# Mutational analysis of an antibody Fv designed against a cytochrome b5 domain

The target is the heme-binding domain of probable cytochrome b5 2 from Schizosaccharomyces pombe.

Target sequence (residues cited without a prefix): EKTITVEEVLKHNTRDDLYIVVKDKVYDISKFLDAHPGGEEVLVDLAGRDASGPFEDVGHSEDAQELLEKFYIGNLL

Starting Fv (heavy chain H:, light chain L:, each numbered sequentially): VH: EVQLQQSGAELARPGASVKLSCKASGYTFTKSQIQWVKQRPGQGLEWIGAINPNSGKARYIQNFKGKATLTADKSSSTAYMQLSSLASEDSAVYYCARAPIKLLYVTVDYWGQGTSVTVSS VL: DIVMTQSPASLSMAIGEKVTIRCITSTDIAFVLNWYQQKPGEPPKLLISEATKLRPGVPSRFSSSGYGTDFVFTIENMLSEDVADYYCLQLFLLPLTFGGGTKLEIK

Structure prediction before any mutation:
């Protein structure tokens, strides 16, 4: 499996090129933003950062992590 | 508890506009979207669009761009949908519904009672 | 747009029989699917969220399963009060799209 550095994740911090980290896994959500039912604004503030806290704070179920797997690109080093 | 109270029935002429209201109570208005759904007599449900009351940002299905305009008033916890250039195909019941916002998706959980719009020729 | 193919369009069942309604999606939506019941003259009522999660106050004879593209809604032991239209809704990607609905009647 691919490993991705914190430094690499930080480079992906724009609407068109957006990575987030949840529980040491890296996700590319760039193509999801325009079609996001909740609106892109809920995710843009997490760009290039660890979203584990915000993910837990909104009370996502264990099944919600499986949704993230659709966007998985590697593990955080 | 959570309640969405919609405005009363509308009778309109072709070419006119109507503005429907949806007053929310029993929850924090700005933490959920308001969704709008159309249902013609004897037909299924059709999604129109949604508004985030906090940002004021609205999204529409293509068919309703230019037809529907969504707004929200935070001070009165009321969402609005204006339908313009009314035609016979706009005769329907229109629902508002609450959708709590989550990071990855939304949930449409509570619905208003619906507003009937009749466009007479 | 995600196409929601709901079947059957209508169904006549006797009291006590098992009702099965299917919803097939054109794209993988994981578990992000709701089921609604709509009785004549009333707004839709959410019965099941996230494909399998029964809402508080909804009788346990209602259930649903599925993941990805194939979803099944079930009523065990149909009662007369279950006469209604039923709809699936995907909430994964905009625009939100409903299935065509299922009219459930007593045989």

All structures and binding effects described here are computed, not measured.

Trial 1. H:L103P scores below the starting design, which remains the baseline. In CDR-H3, the leucine lies against L43, L46, P54, F55 and V58, while its backbone hydrogen-bonds to H36 and H60. Proline keeps the H36 bond and touches F55, V58 and H60, but loses the H60 bond and the remaining nonpolar contacts. The salt bridge from H:K57 to E40 also disappears. Proline's short reach and lack of a backbone NH probably both count against it.

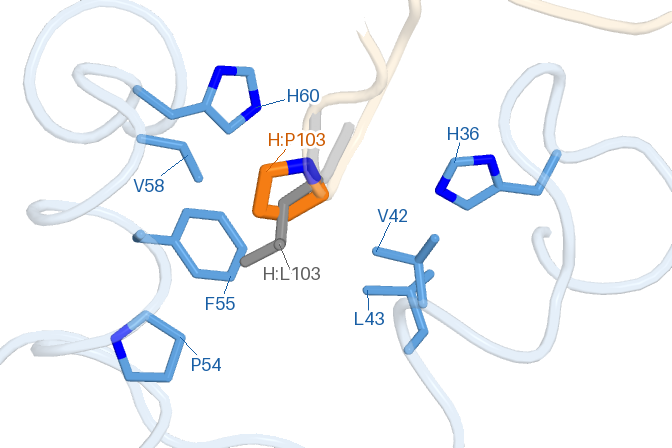
H:L103P among H36, L43, F55, V58 and H60, with the old side chain in gray, the new one in orange and target residues in blue. In every panel, a dashed line is a polar contact in that particular model; the text counts only contacts that most of the models share.

Trial 2. H:L104V scores level with the baseline and is not adopted. This CDR-H3 leucine contacts F55, H60, A64, L67 and L68. Valine no longer reaches F55 or A64, but retains the other contacts and the backbone hydrogen bond to H60. A smaller aliphatic side chain appears sufficient here.

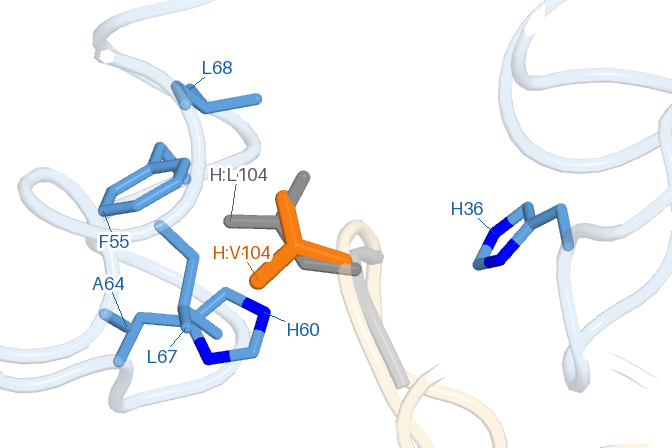
H:L104V with F55, H60, A64, L67 and L68.

Trial 3. H:R59Y + H:Y105K + L:F92L has a strongly negative predicted effect and is discarded. In the baseline, H:R59 in CDR-H2 hydrogen-bonds to the D34 backbone, H:Y105 in CDR-H3 rests against H60 and L67, and L:F92 in CDR-L3 meets L67 and K70. The variant cannot be placed reliably on the target, so its contacts are unknown. Removing aromatic cover from L67 may contribute, but no single mutation can be blamed.

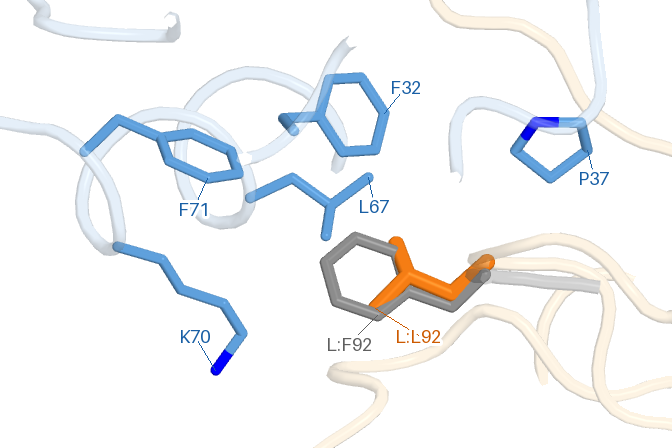
L:F92L near F32, L67 and K70, with the variant overlaid on the baseline pose.

Trial 4. L:L96R is far inferior by the score, and the baseline stands. The CDR-L3 leucine touches P37, whereas the arginine variant yields no dependable model of the complex. A long, charged side chain is probably hard to accommodate beside the nonpolar proline ring.

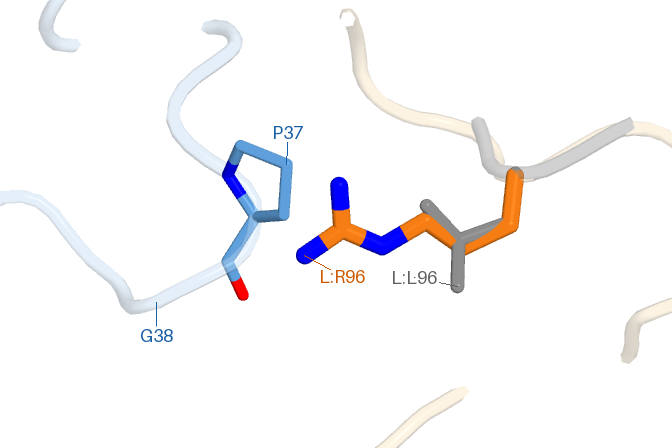
L:L96R near P37 and G38, with the variant overlaid on the baseline pose.

Trial 5. H:S55K + L:F92H + L:L93V outperforms the baseline in silico, and all three mutations are carried forward. In CDR-H2, a serine that only grazes E41 becomes a lysine that forms a salt bridge with D45. In CDR-L3, L:H92 keeps L67 and trades K70 for F32, while L:V93 keeps A35 and releases F32. Elsewhere, H:R59 exchanges its D34 backbone bond for a salt bridge with E41, and H:N52 gains a hydrogen bond to the G38 backbone. Better charge pairing with this acidic helix is a plausible explanation, although the trial does not separate the mutations.

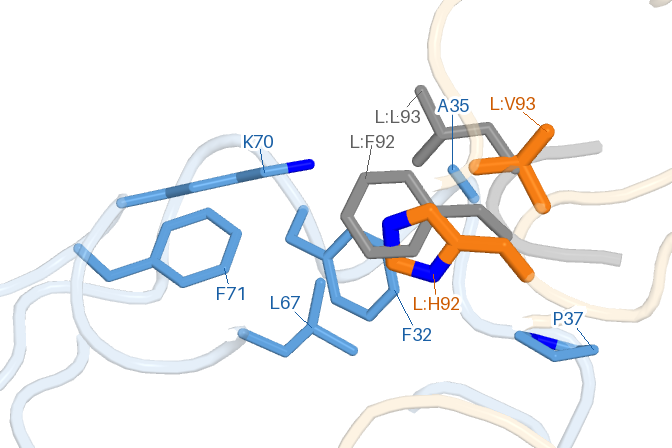
L:F92H and L:L93V with F32, A35, L67 and K70.

Trial 6. The predicted effect of L:I29A is negative, so the baseline is retained. Neither residue at this CDR-L1 position makes a lasting target contact. The differences appear in CDR-H3, which gains contacts with H60 but loses those from H:I101 to G38, H:K102 to H36 and H:L103 to I20. The effect may be indirect, and the contacts do not clearly explain it.

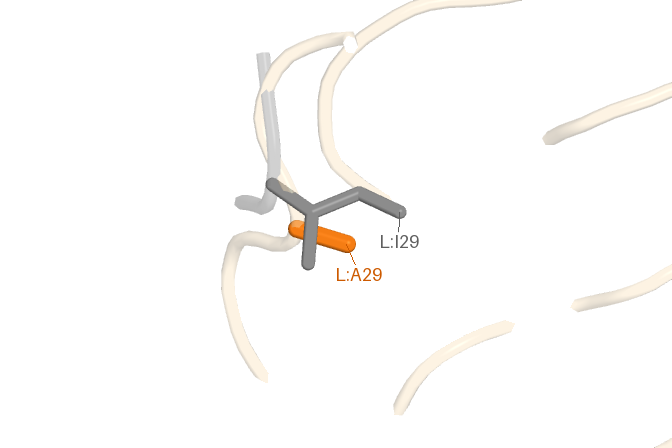
L:I29A, with no target residue near enough to be drawn.

Trial 7. H:R59K underperforms in silico and is dropped. Lysine preserves the charge but pairs with E40 instead of E41. The hydrogen bonds from H:N52 to G38 and from H:K102 to H36 are lost as well. Positive charge alone seems insufficient, perhaps because arginine's broad guanidinium group better supports the surrounding polar network.

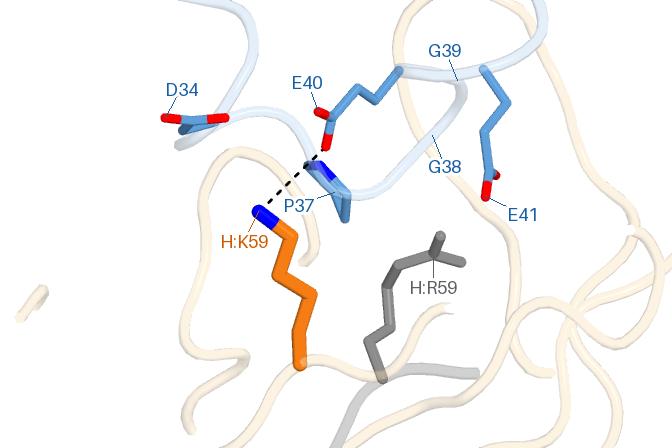
H:R59K with P37, G38, G39, E40 and E41.

Trial 8. H:P100I is superior by the score and enters the baseline. Neither side chain at this CDR-H3 position engages the target consistently. Elsewhere, H:Q33 loses its packing against G38 and L:K53 its salt bridge with D63, so the contacts do not account for the gain. Removing proline's backbone constraint may let the loop settle more favorably.

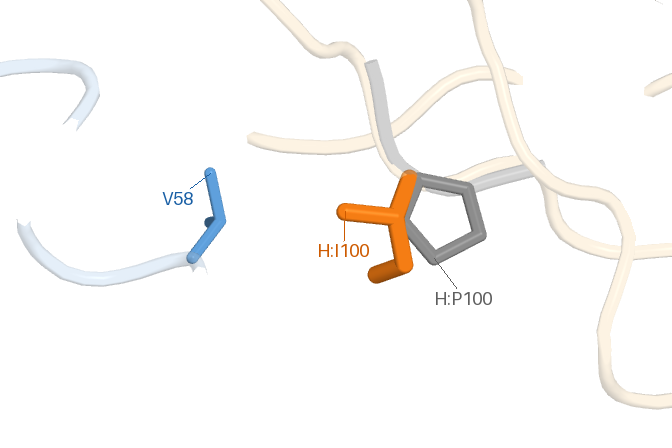
H:P100I with V58.

Trial 9. L:L94V leaves the score essentially unchanged and is not kept. Valine preserves the main-chain hydrogen bond between CDR-L3 and A35 and still touches A35 and P37, though not H36. H:R59 meanwhile exchanges its E41 salt bridge for a bond to the H36 backbone. The A35 bond, which needs no particular side chain, may be what matters most at L:94.

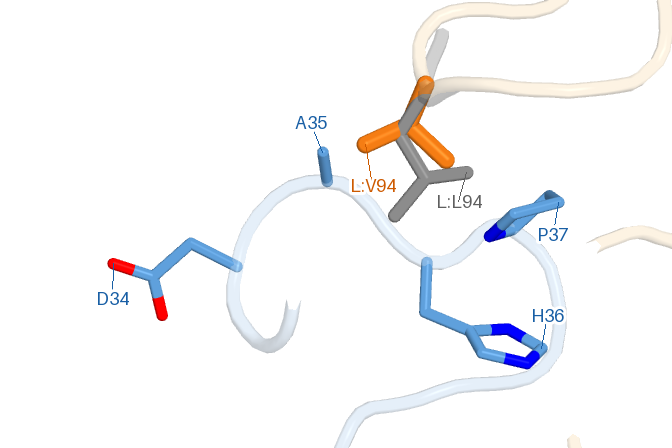
L:L94V with D34, A35, H36 and P37.

Trial 10. The reversion H:K55S is neutral in silico, and lysine stays in the baseline. Serine gives up the D45 salt bridge but lies against E41 and hydrogen-bonds to it. One polar interaction may substitute for the other, which casts doubt on the D45 bridge as the source of the gain in trial 5.

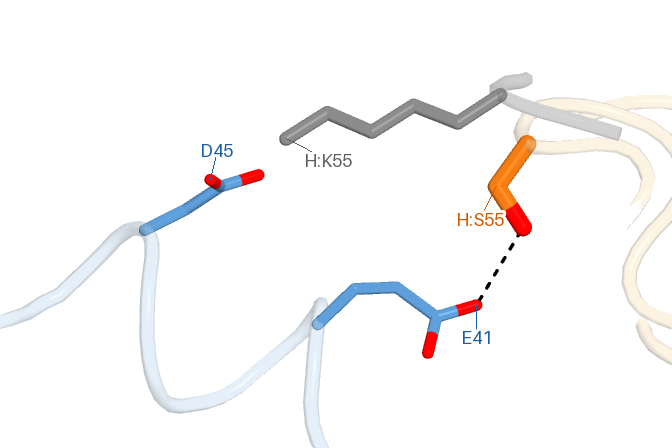
H:K55S with E41 and D45.

Trial 11. L:L94M scores on a par with the baseline, which keeps its leucine. Methionine retains the A35 backbone bond, but its packing narrows to P37, and neighboring L:V93 loses touch with A35. Together with trial 9, this suggests that the position accepts nonpolar side chains of varied shape while the backbone bond holds.

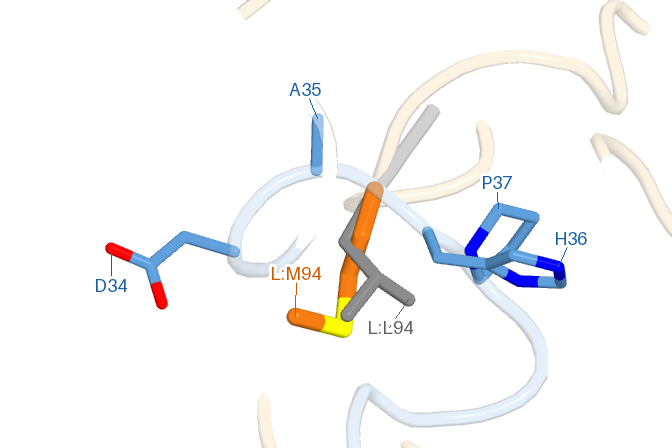
L:L94M with D34, A35, H36 and P37.

Trial 12. H:Q33N + H:K55S + L:H92F scores far below the baseline and is rejected. In CDR-H1, the shorter amide moves its hydrogen bond from the P37 backbone to that of G38, and H:N52 loses its own bond to G38. H:S55 again trades D45 for E41, while L:F92 touches F32 and L67 just as histidine does. Since H:K55S alone is neutral, the cost presumably lies with another mutation or with the combination. The altered bonding around G38 is one candidate.

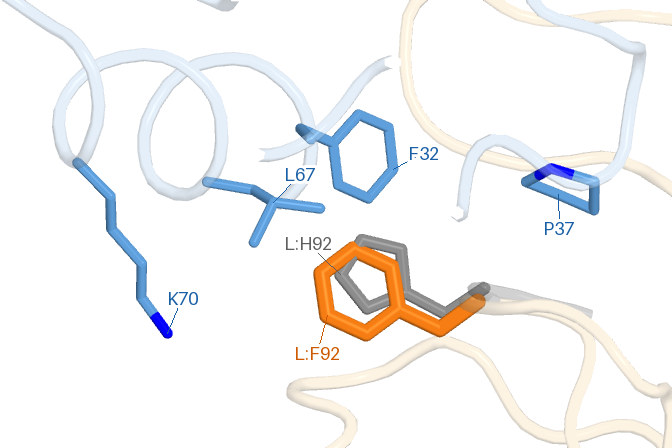
L:H92F with F32, P37, L67 and K70.

Trial 13. For H:I101V + H:K102Y + L:I29A, the predicted effect is positive, and the variant becomes the baseline. In CDR-H3, H:V101 keeps isoleucine's contacts with G38 and V42. H:Y102 loses lysine's hydrogen bond to the V58 backbone, but retains the H36 bond and extends its packing from V58 to H60. H:L103 also gains packing and a backbone bond with H60. L:A29 has no persistent contact and was unfavorable alone in trial 6, so closer engagement of H60 is a likelier cause, though it is not isolated.

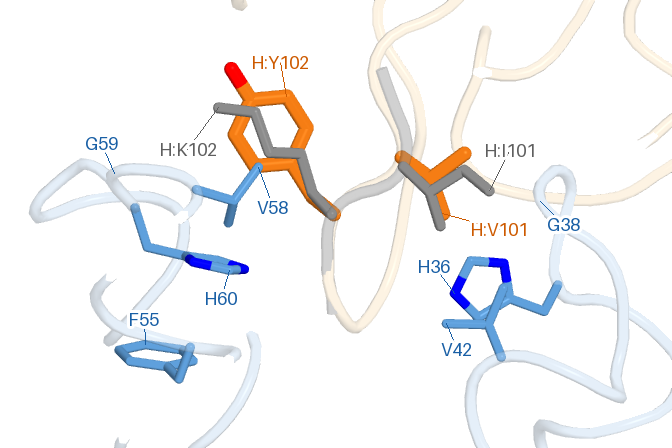
H:K102Y and H:I101V with H36, G38, V42, V58 and H60.

Trial 14. L:L91D underperforms by a wide margin in silico and is set aside. This CDR-L3 leucine only brushes P37. Aspartate makes no stable target contact, and the Fv is modelled in a different pose. A charge here may disturb the packing that supports the binding loops, even though the position contributes little direct contact.

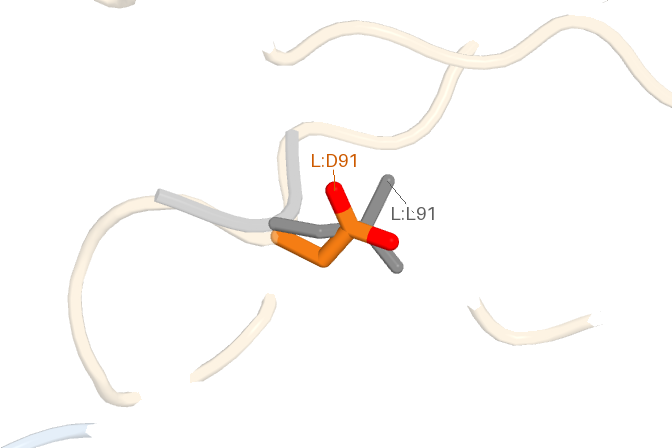
L:L91D, with the baseline binder overlaid on the new pose and no target residue near enough to be drawn.

Trial 15. L:H92F scores above the baseline and is adopted. Both rings contact F32 and L67, but phenylalanine is less polar and plausibly suits these hydrophobic partners better. In the heavy chain, H:R59 gains hydrogen bonds to the P37 and G38 backbones, and H:K55 gains contact with E41. Although the backgrounds differ, the result suggests that histidine did not drive the gain in trial 5, and it makes H:Q33N the leading suspect in trial 12.

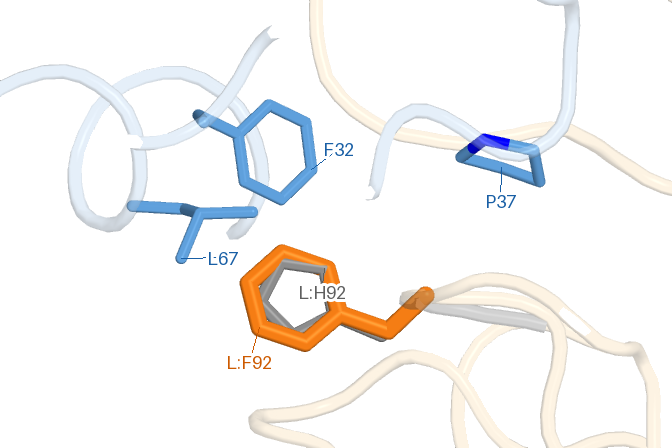
L:H92F with F32, P37 and L67.

The design from trial 15 is the best overall, scoring far above the start with a confidently predicted interface. It carries H:S55K + H:P100I + H:I101V + H:K102Y + L:I29A + L:L93V, with the original phenylalanine restored at L:92.

Final Fv: VH: EVQLQQSGAELARPGASVKLSCKASGYTFTKSQIQWVKQRPGQGLEWIGAINPNKGKARYIQNFKGKATLTADKSSSTAYMQLSSLASEDSAVYYCARAIVYLLYVTVDYWGQGTSVTVSS VL: DIVMTQSPASLSMAIGEKVTIRCITSTDAAFVLNWYQQKPGEPPKLLISEATKLRPGVPSRFSSSGYGTDFVFTIENMLSEDVADYYCLQLFVLPLTFGGGTKLEIK

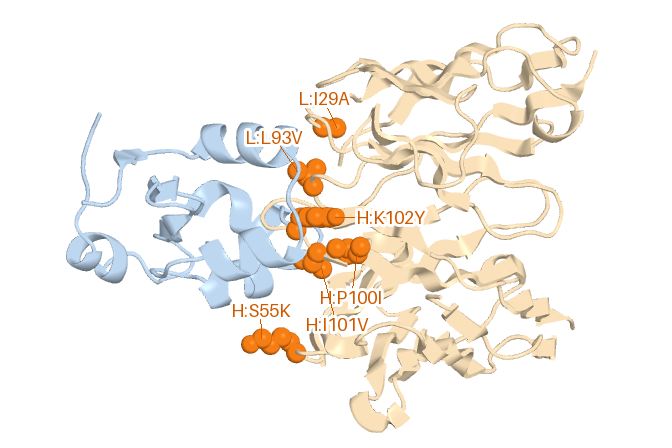
The final complex, with the target in pale blue, the binder in pale orange and side chains that differ from the start as orange spheres.

The predictions favor a binder that presents a hydrophobic CDR-H3 to the target's nonpolar surface. H:L103 reaches I20, L43, F55 and L68 while its backbone bonds to H36 and H60. Beside it, leucine or valine serves at H:104, tyrosine at H:102 covers V58 and H60, and isoleucine is preferred to proline at H:100. The light chain extends this surface with phenylalanine at L:92 against F32 and L67, and a nonpolar residue at L:94 whose backbone bonds to A35.

Around this core, the favored design meets the P37–G38 backbone and the acidic E41 with hydrogen-bond donors, notably H:Q33, H:N52 and arginine at H:59. Either lysine or serine serves at H:55. The predictions argue against proline at H:103, lysine at H:59 and, more tentatively, a shorter amide at H:33. Among single mutations, they most strongly disfavor the charged replacements for the leucines near P37: aspartate at L:91 and arginine at L:96.